Target, a bacterial DUF5615 domain-containing protein: MKWLADENIPLTSVKLLRQAGHDIASISESQPGLPDHKVLELAHRKELALLTFDRDFGELIFRQRLPCPPAVVYLRFVPANPGEPAQVVQAMLECLETLEGQFIVLDRDSFRKRALPEC

Starting antibody Fv: VH: QVQLVQSGAEVKKPGASVKVSCKASGYSSRYYKINWVRQATGQGLEWMGWIHGTFDATGYAQKFQGRVTMTRNTSISTAYMELSSLRSEDTAVYYCARQDLLRWLGDLRYWGQGTTVTVSS VL: QSVLTQPPSVSAAPGQKVTISCSGSSSNIGSYAVSWYQQLPGTAPKLLIYDNNKRASGIPDRFSGSKSGTSATLGITGLQTGDEADYYCGTRGSSPKRGLVFGGGTKLTVL

Predicted structure:
Amino acid sequence: MKWLADENIPLTSVKLLRQAGHDIASISESQPGLPDHKVLELAHRKELALLTFDRDFGELIFRQRLPCPPAVVYLRFVPANPGEPAQVVQAMLECLETLEGQFIVLDRDSFRKRALPEC
Amino acid sequence: QVQLVQSGAEVKKPGASVKVSCKASGYSSRYYKINWVRQATGQGLEWMGWIHGTFDATGYAQKFQGRVTMTRNTSISTAYMELSSLRSEDTAVYYCARQDLLRWLGDLRYWGQGTTVTVSS
Amino acid sequence: QSVLTQPPSVSAAPGQKVTISCSGSSSNIGSYAVSWYQQLPGTAPKLLIYDNNKRASGIPDRFSGSKSGTSATLGITGLQTGDEADYYCGTRGSSPKRGLVFGGGTKLTVL
């Protein structure tokens, strides 16, 4: 699974996920300021799992029906430190065989899966 | 700094069930799995499954699927492994071991003392 | 049949050096970090080496680990009679549910 971290993902967490062996690109490093619909288009076109704190991607995908990436992980908590997002993502990934086709709402203590619409 | 203390030895008849407990104490992160590993006399280590310490999730080895149930009670920092339909070949020492998930490494850093389960008629 | 292959036994005299091999595949050792465990007679296993080559807290530097391709090696120098134990390699399997796999174990005799 290849990843795209939205700009709101701390670079500390991006680096920790890379150190753990994940192939992850960051909007903060490559295209800062890219608007949400362009981030979504990039993730879809490049087949990247999207990692974000921004709830608006749910609106773009489910209500506006824009083309979606192979997976979305929406983090719904206020990080206690810049590394916590990576820790919570890693812990969630240890519970799953695959993210393919899923929109995941990830809290600090639980997660829920919702099937992405057909894109 | 984590200690795992397991329940005492059990003697069971074939067809019965056993439930082994594993109580954690000491400092720990919130992201971990408790793994269960068994060892028959003179044999190697056999991984049985894991339970997540925070998320509602388990993973079982295929050999034990359908006979094993792993649960937890987070308020008392205790994990449980229940094995049903016991047979003589289930006679083994059963270990719990903690896997910290913060480092994405899979090592079993802290081990319980083991619980001997003997299945005989 | 163990997923990871180790020699059943190795031996050497006190003060000597020994290596213990662990052979796997691209789906385990080739993809994931290797750990080594020591089990003294009548006791629970203890972590020696994690992340291929890092020593756990309190483990002396005469214990070392390495990994190349789909194989891993535990090295022990300056053998002591107290090192007589069973040694297991372990790593992650790819499926199901990211389980663990162990080698069959190696009995080390020091004499």

The site centres on the target's helical stretch from E84 to C95, together with L96, E97, residues L106 to F111 and the helix carrying L16 and A20. Binder residues are marked heavy or light and numbered sequentially along each chain; unmarked residues are the target's. All structures and outcomes here are predictions, untested by experiment. Each mutant is compared with the parent sequence, the best design up to that point.

The first mutant is light R98G, at a CDR-L3 arginine that rests against E94. Predicted affinity declines from the parent sequence. Glycine hardly reaches E94, and heavy K33 loses a hydrogen bond to that residue's backbone, although heavy Y31 gains one to E84. Glycine may make the loop too flexible.

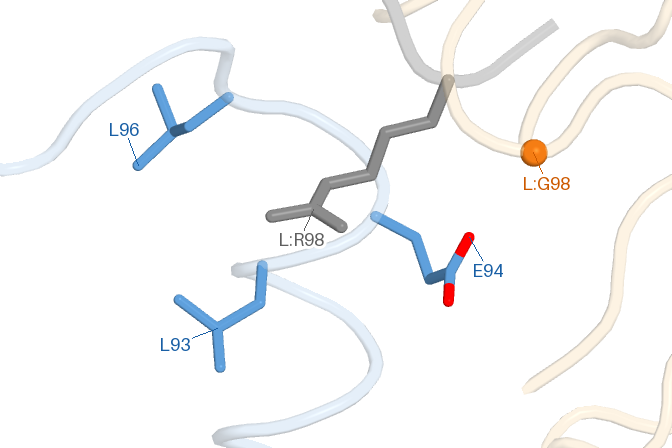
Light R98G near L93, E94 and L96, with the old side chain gray, the new one orange and target residues blue. Each close-up shows one of several predicted models, with close polar atoms joined by dashes; some don't hold up in repeat predictions, and the text doesn't count them.

Heavy K33D replaces a CDR-H1 lysine that packs against E94, forming a salt bridge and a hydrogen bond to its backbone. For binding, this is predicted to be very harmful. No reliable pose emerges, probably because an attractive charge pair becomes two repelling carboxylates.

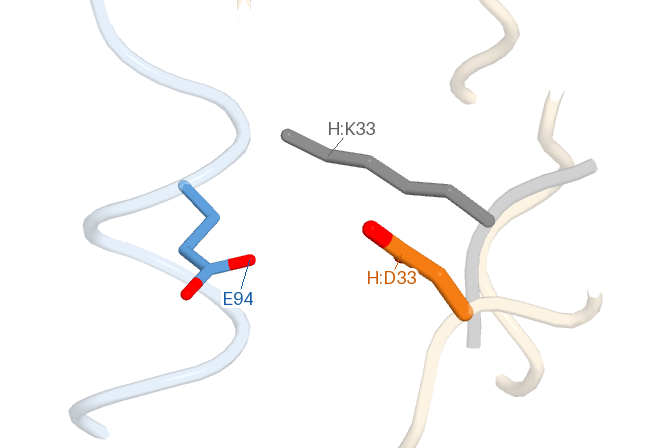
Heavy K33D with target E94.

Heavy Q99K changes a CDR-H3 glutamine that only grazes E94. The expectation is that it greatly weakens binding. The complex cannot be placed with confidence, so contacts offer no explanation, but a positive charge near E94 is evidently not always useful.

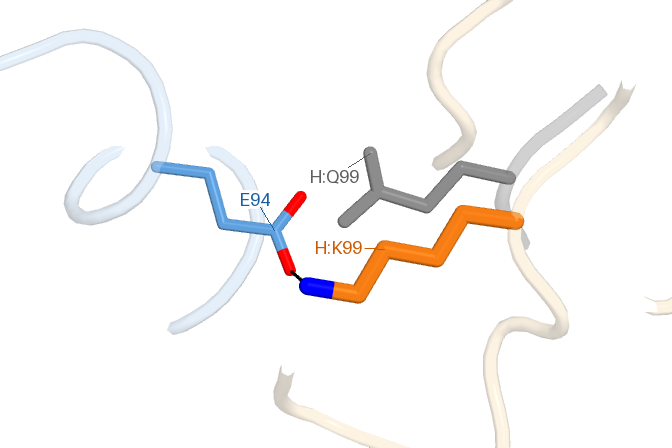
Heavy Q99K with target E94.

Next comes heavy R30G/H52L with light R98N. Heavy R30 lies against R108 and forms a salt bridge with D109, heavy H52 in CDR-H2 touches C95, and light R98 touches E94. The combination seems to help predicted binding and becomes the parent sequence. Heavy G30 has no steady contact, heavy L52 packs against A91, and light N98 hydrogen-bonds to E94. Heavy Y31 trades A91 for a hydrogen bond to E84, and heavy L102 reaches L16. The gains may outweigh the lost salt bridge, but no single replacement can be credited.

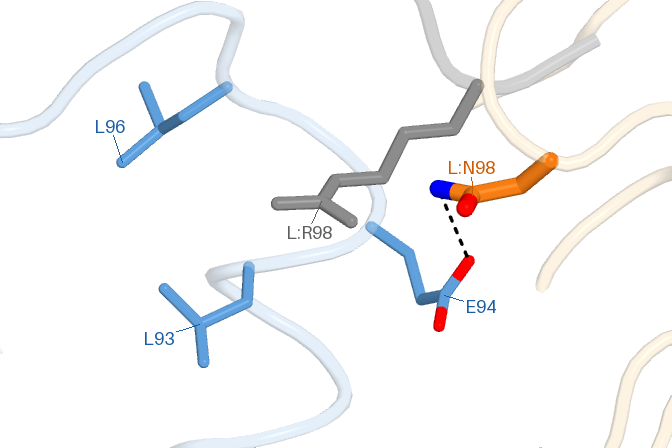
Light R98N near L93, E94 and L96.

Heavy L101Y is paired with light K97M. The CDR-H3 leucine covers Q90, A91 and E94, while the lysine hydrogen-bonds to the L96 backbone. Computed affinity falls. Tyrosine keeps only A91, methionine makes glancing contacts, and heavy L52 loses A91. The ring may fit the helix poorly, and methionine's side chain cannot donate the hydrogen bond.

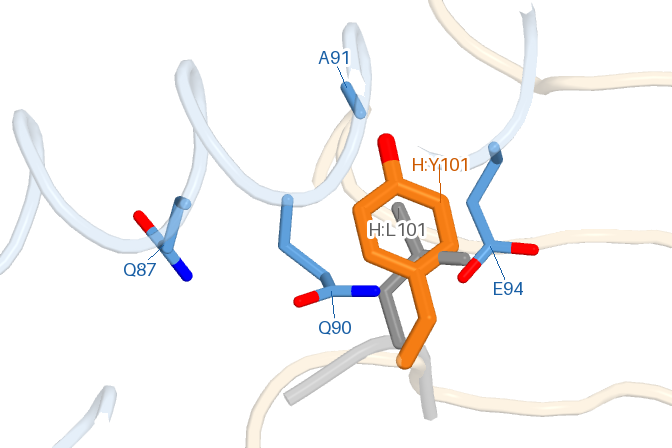
Heavy L101Y with Q87, Q90, A91 and E94.

Heavy Y31W/A57Y comes with light K97R. Heavy Y31 hydrogen-bonds to E84 and lies against E84, Q87 and V88; heavy A57 grazes C95; light K97 bonds to the L96 backbone. The modelled effect on binding is harmful. Tryptophan hydrogen-bonds to Q87 instead, the new tyrosine covers E94 and C95, and arginine bonds to the E94 and L96 backbones. These additions may not repay the loss of E84 and of heavy F55's contact with L106.

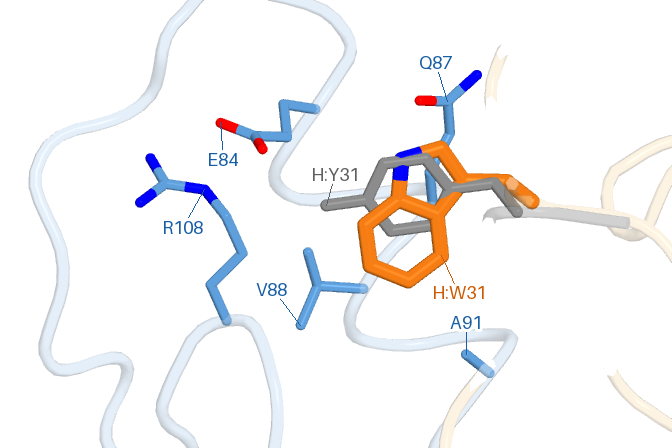
Heavy Y31W with E84, Q87, V88, A91 and R108.

Heavy K33Y/L102T with light N98S alters the lysine paired with E94, a leucine touching L16, A86, Q87 and Q90, and the asparagine bonded to E94. I expect much weaker binding. Tyrosine still touches and hydrogen-bonds to E94, but threonine and serine make no lasting contact. Losing the salt bridge is a plausible cause, consistent with heavy K33D, though it is not isolated here.

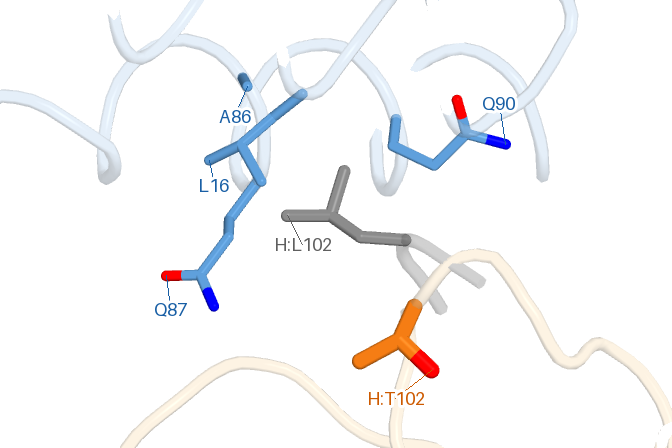
Heavy L102T with L16, A86, Q87 and Q90.

Heavy G30R returns the starting residue to a position where glycine has no stable contact. It appears to help computed binding and is carried into the parent sequence. Arginine again packs against R108 and pairs with D109, which probably outweighs the repulsion between the two arginines. The earlier gain therefore likely came despite heavy R30G.

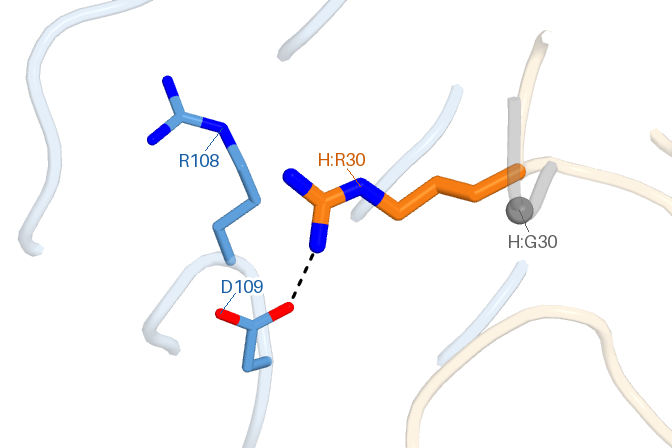
Heavy G30R with R108 and D109.

In heavy S29N/D56N with light N98S, only light N98 starts in steady contact, touching E94 and bonding to its backbone. Predicted affinity is about level, and the parent sequence stays. Heavy N29 grazes Q87, heavy N56 and light S98 make no steady contact, and light K97 lets go of L96. These light-chain contacts seem dispensable here.

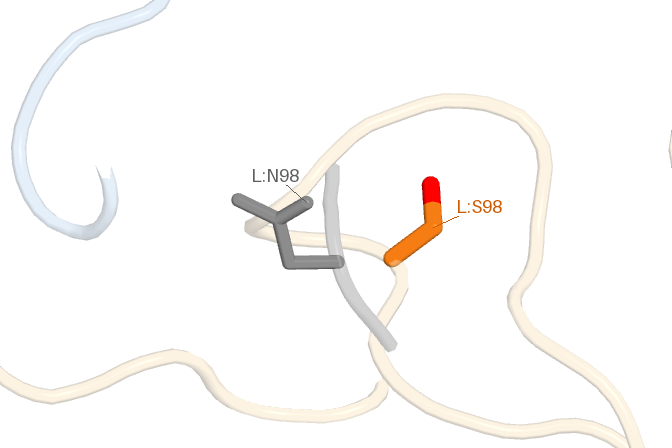
Light N98S, with the old binder laid onto the new pose.

Heavy L52I/L102N is combined with light R92Q. Heavy L52 now touches A91 and E94, heavy L102 spans L16, A86, Q87 and Q90, and light R92 just reaches E94. For binding, the set is predicted to be harmful. Isoleucine keeps only E94, asparagine skims A20 and Q90, and glutamine has no steady contact. Reduced packing or the lost charge near E94 could be responsible.

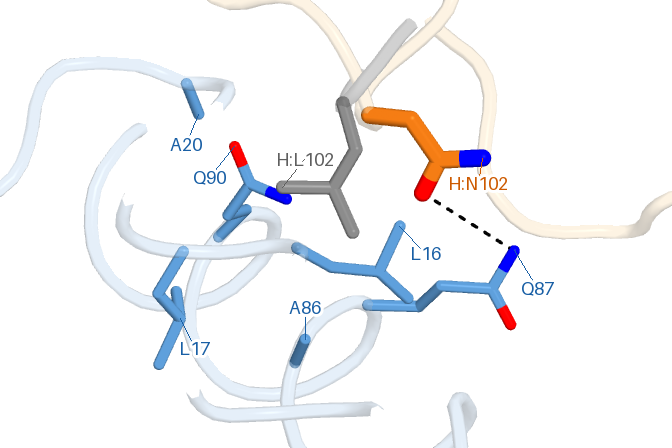
Heavy L102N with L16, A20, A86, Q87 and Q90.

Heavy R30H/Y31V/F55L changes the partners of D109 and E84, plus a CDR-H2 phenylalanine seated among A91, M92, C95, L106, D109, S110 and F111. Binding is expected to weaken sharply. Histidine only brushes Q87, valine touches Q87 and A91, and leucine misses M92 and L106. A salt bridge, a hydrogen bond and some hydrophobic packing vanish together, which probably explains the size of the drop.

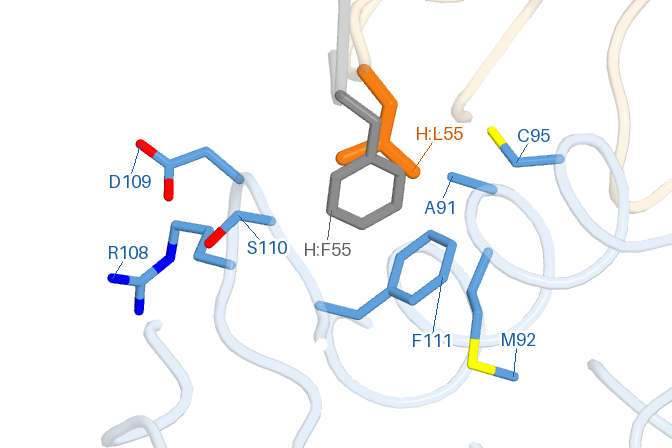
Heavy F55L with A91, M92, C95, D109, S110 and F111.

Heavy Y31R/T54Y replaces the tyrosine bonded to E84 and a threonine at the edge of A91 and R108. The pair seems to hurt modelled binding. Arginine touches only Q87, forming no salt bridge with E84. The new tyrosine bonds to Q87 and covers V88 and A91, but heavy R30 loses R108 and heavy F55 loses C95. Its ring apparently cannot stand in for the one removed.

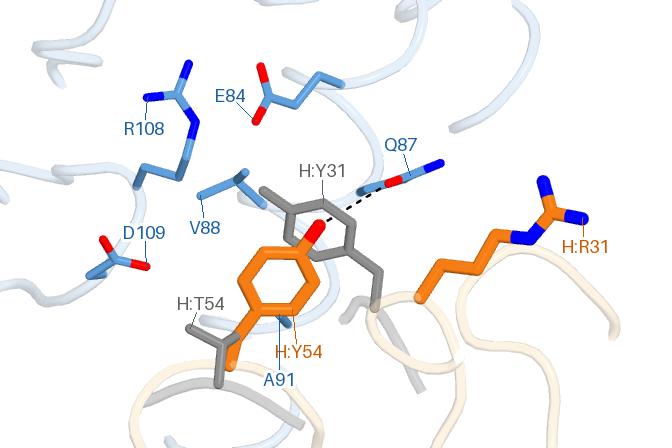
Heavy Y31R/T54Y with E84, Q87, V88, A91, R108 and D109.

Heavy L102S/L105S/L108Q makes three CDR-H3 leucines polar. The first touches L16, A86, Q87 and Q90, the second A20, and the third nothing steadily. Computed affinity shows no real departure from the parent sequence, which is retained. Only a glancing contact between heavy S102 and Q87 remains at these positions, while heavy W50 and heavy L52 gain C95. Either the leucines contribute little or the new packing compensates.

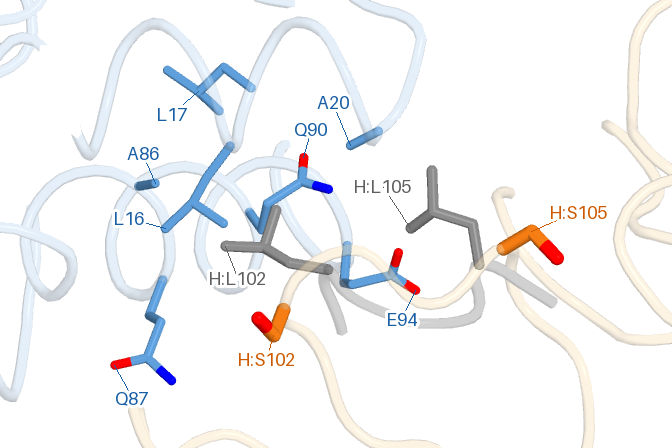
Heavy L102S/L105S with L16, A20, A86, Q87 and Q90.

Heavy S29N, now alone, changes a serine with no stable contact. It is predicted to be inconsequential for binding and is not kept. Asparagine again skims Q87, and heavy L101 loses Q90. The position seems peripheral.

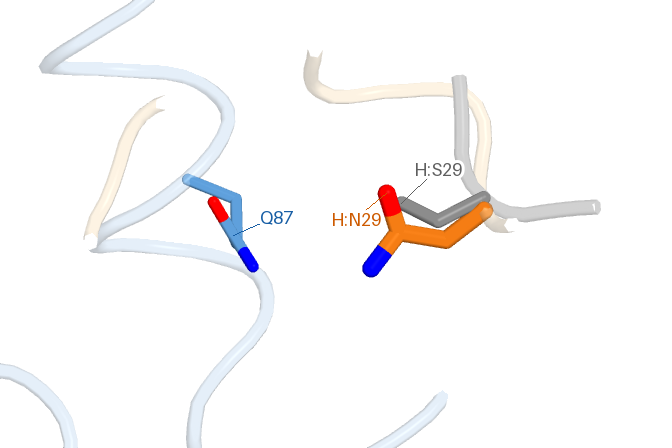
Heavy S29N with target Q87.

Heavy Y31H/T54W/F55V alters the tyrosine on E84, Q87 and V88, the threonine near A91 and R108, and the phenylalanine reaching M92, L106 and F111. My expectation is far weaker binding. There is no trustworthy pose to inspect. Valine may underfill the phenylalanine's site while tryptophan crowds it, but the effects cannot be separated.

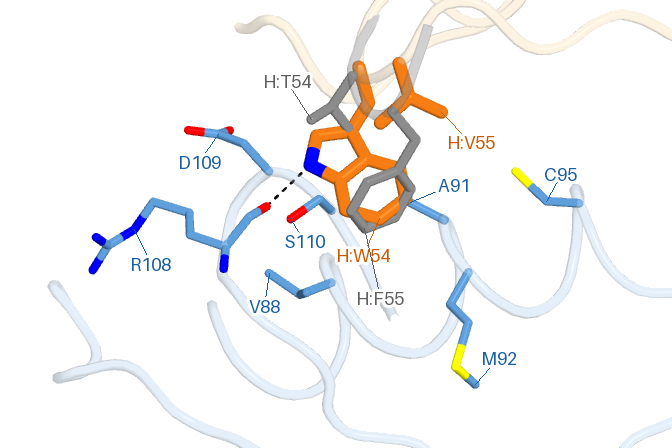
Heavy T54W/F55V with V88, A91, M92, C95, R108, D109 and S110.

Heavy W104I/L108K changes two CDR-H3 residues that have no steady contact in the parent sequence. The pair seems to help predicted binding and is carried forward. Isoleucine brushes L16 and Q87, and lysine makes no lasting contact. Heavy W50 gains C95, heavy L52 moves from A91 to C95, heavy F55 loses C95, and heavy K33 loses packing against E94 while keeping its salt bridge. These shifts do not clearly explain the gain.

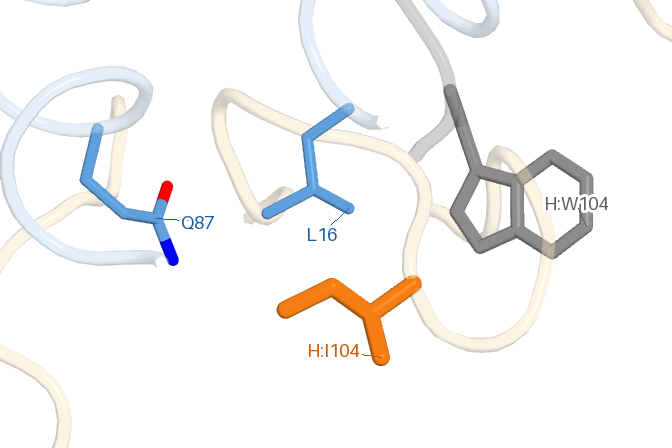
Heavy W104I with L16 and Q87, the old binder laid onto the new pose.

The best design overall carries heavy H52L/W104I/L108K and light R98N: VH: QVQLVQSGAEVKKPGASVKVSCKASGYSSRYYKINWVRQATGQGLEWMGWILGTFDATGYAQKFQGRVTMTRNTSISTAYMELSSLRSEDTAVYYCARQDLLRILGDKRYWGQGTTVTVSS VL: QSVLTQPPSVSAAPGQKVTISCSGSSSNIGSYAVSWYQQLPGTAPKLLIYDNNKRASGIPDRFSGSKSGTSATLGITGLQTGDEADYYCGTRGSSPKNGLVFGGGTKLTVL

It is predicted to bind far better than the start, with a confidently modelled interface.

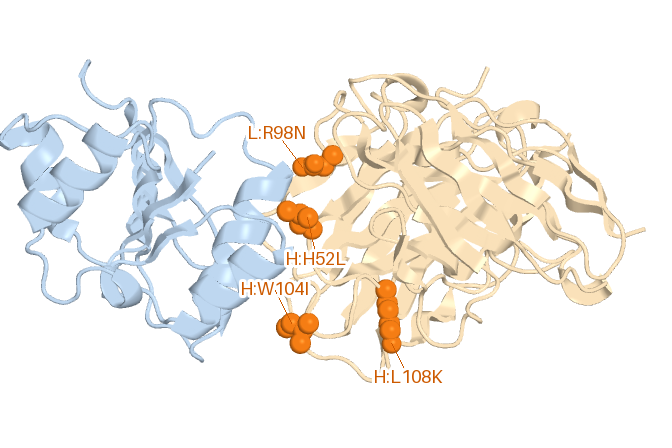
The whole final complex, target pale blue and binder pale orange, with side chains that differ from the start as orange spheres.

The predictions favor a binder that meets the target's acidic residues with well-placed positive charges: lysine at heavy 33 for E94 and arginine at heavy 30 for D109, each supported by a single replacement. They also favor tyrosine at heavy 31, bonding to E84 and covering Q87 and V88, and phenylalanine at heavy 55, against A91, M92, L106 and F111. Every mutant that changes either ring fares worse, though always with other replacements present.

Around this core, the favored design has leucines at heavy 52 and 101 against the helix, and lysine at light 97 and asparagine at light 98 bonding to the target backbone. Isoleucine at heavy 104 and lysine at heavy 108 help as a pair. Heavy 29 accepts asparagine, and heavy 102, heavy 105 and light 98 can take serine in some combinations. The predictions argue against an acid at heavy 33, lysine at heavy 99, glycine at light 98 and smaller side chains at heavy 55. Larger aromatic residues at heavy 31, 54, 57 or 101 appear only in mutants with weaker predicted binding, even when they add contacts.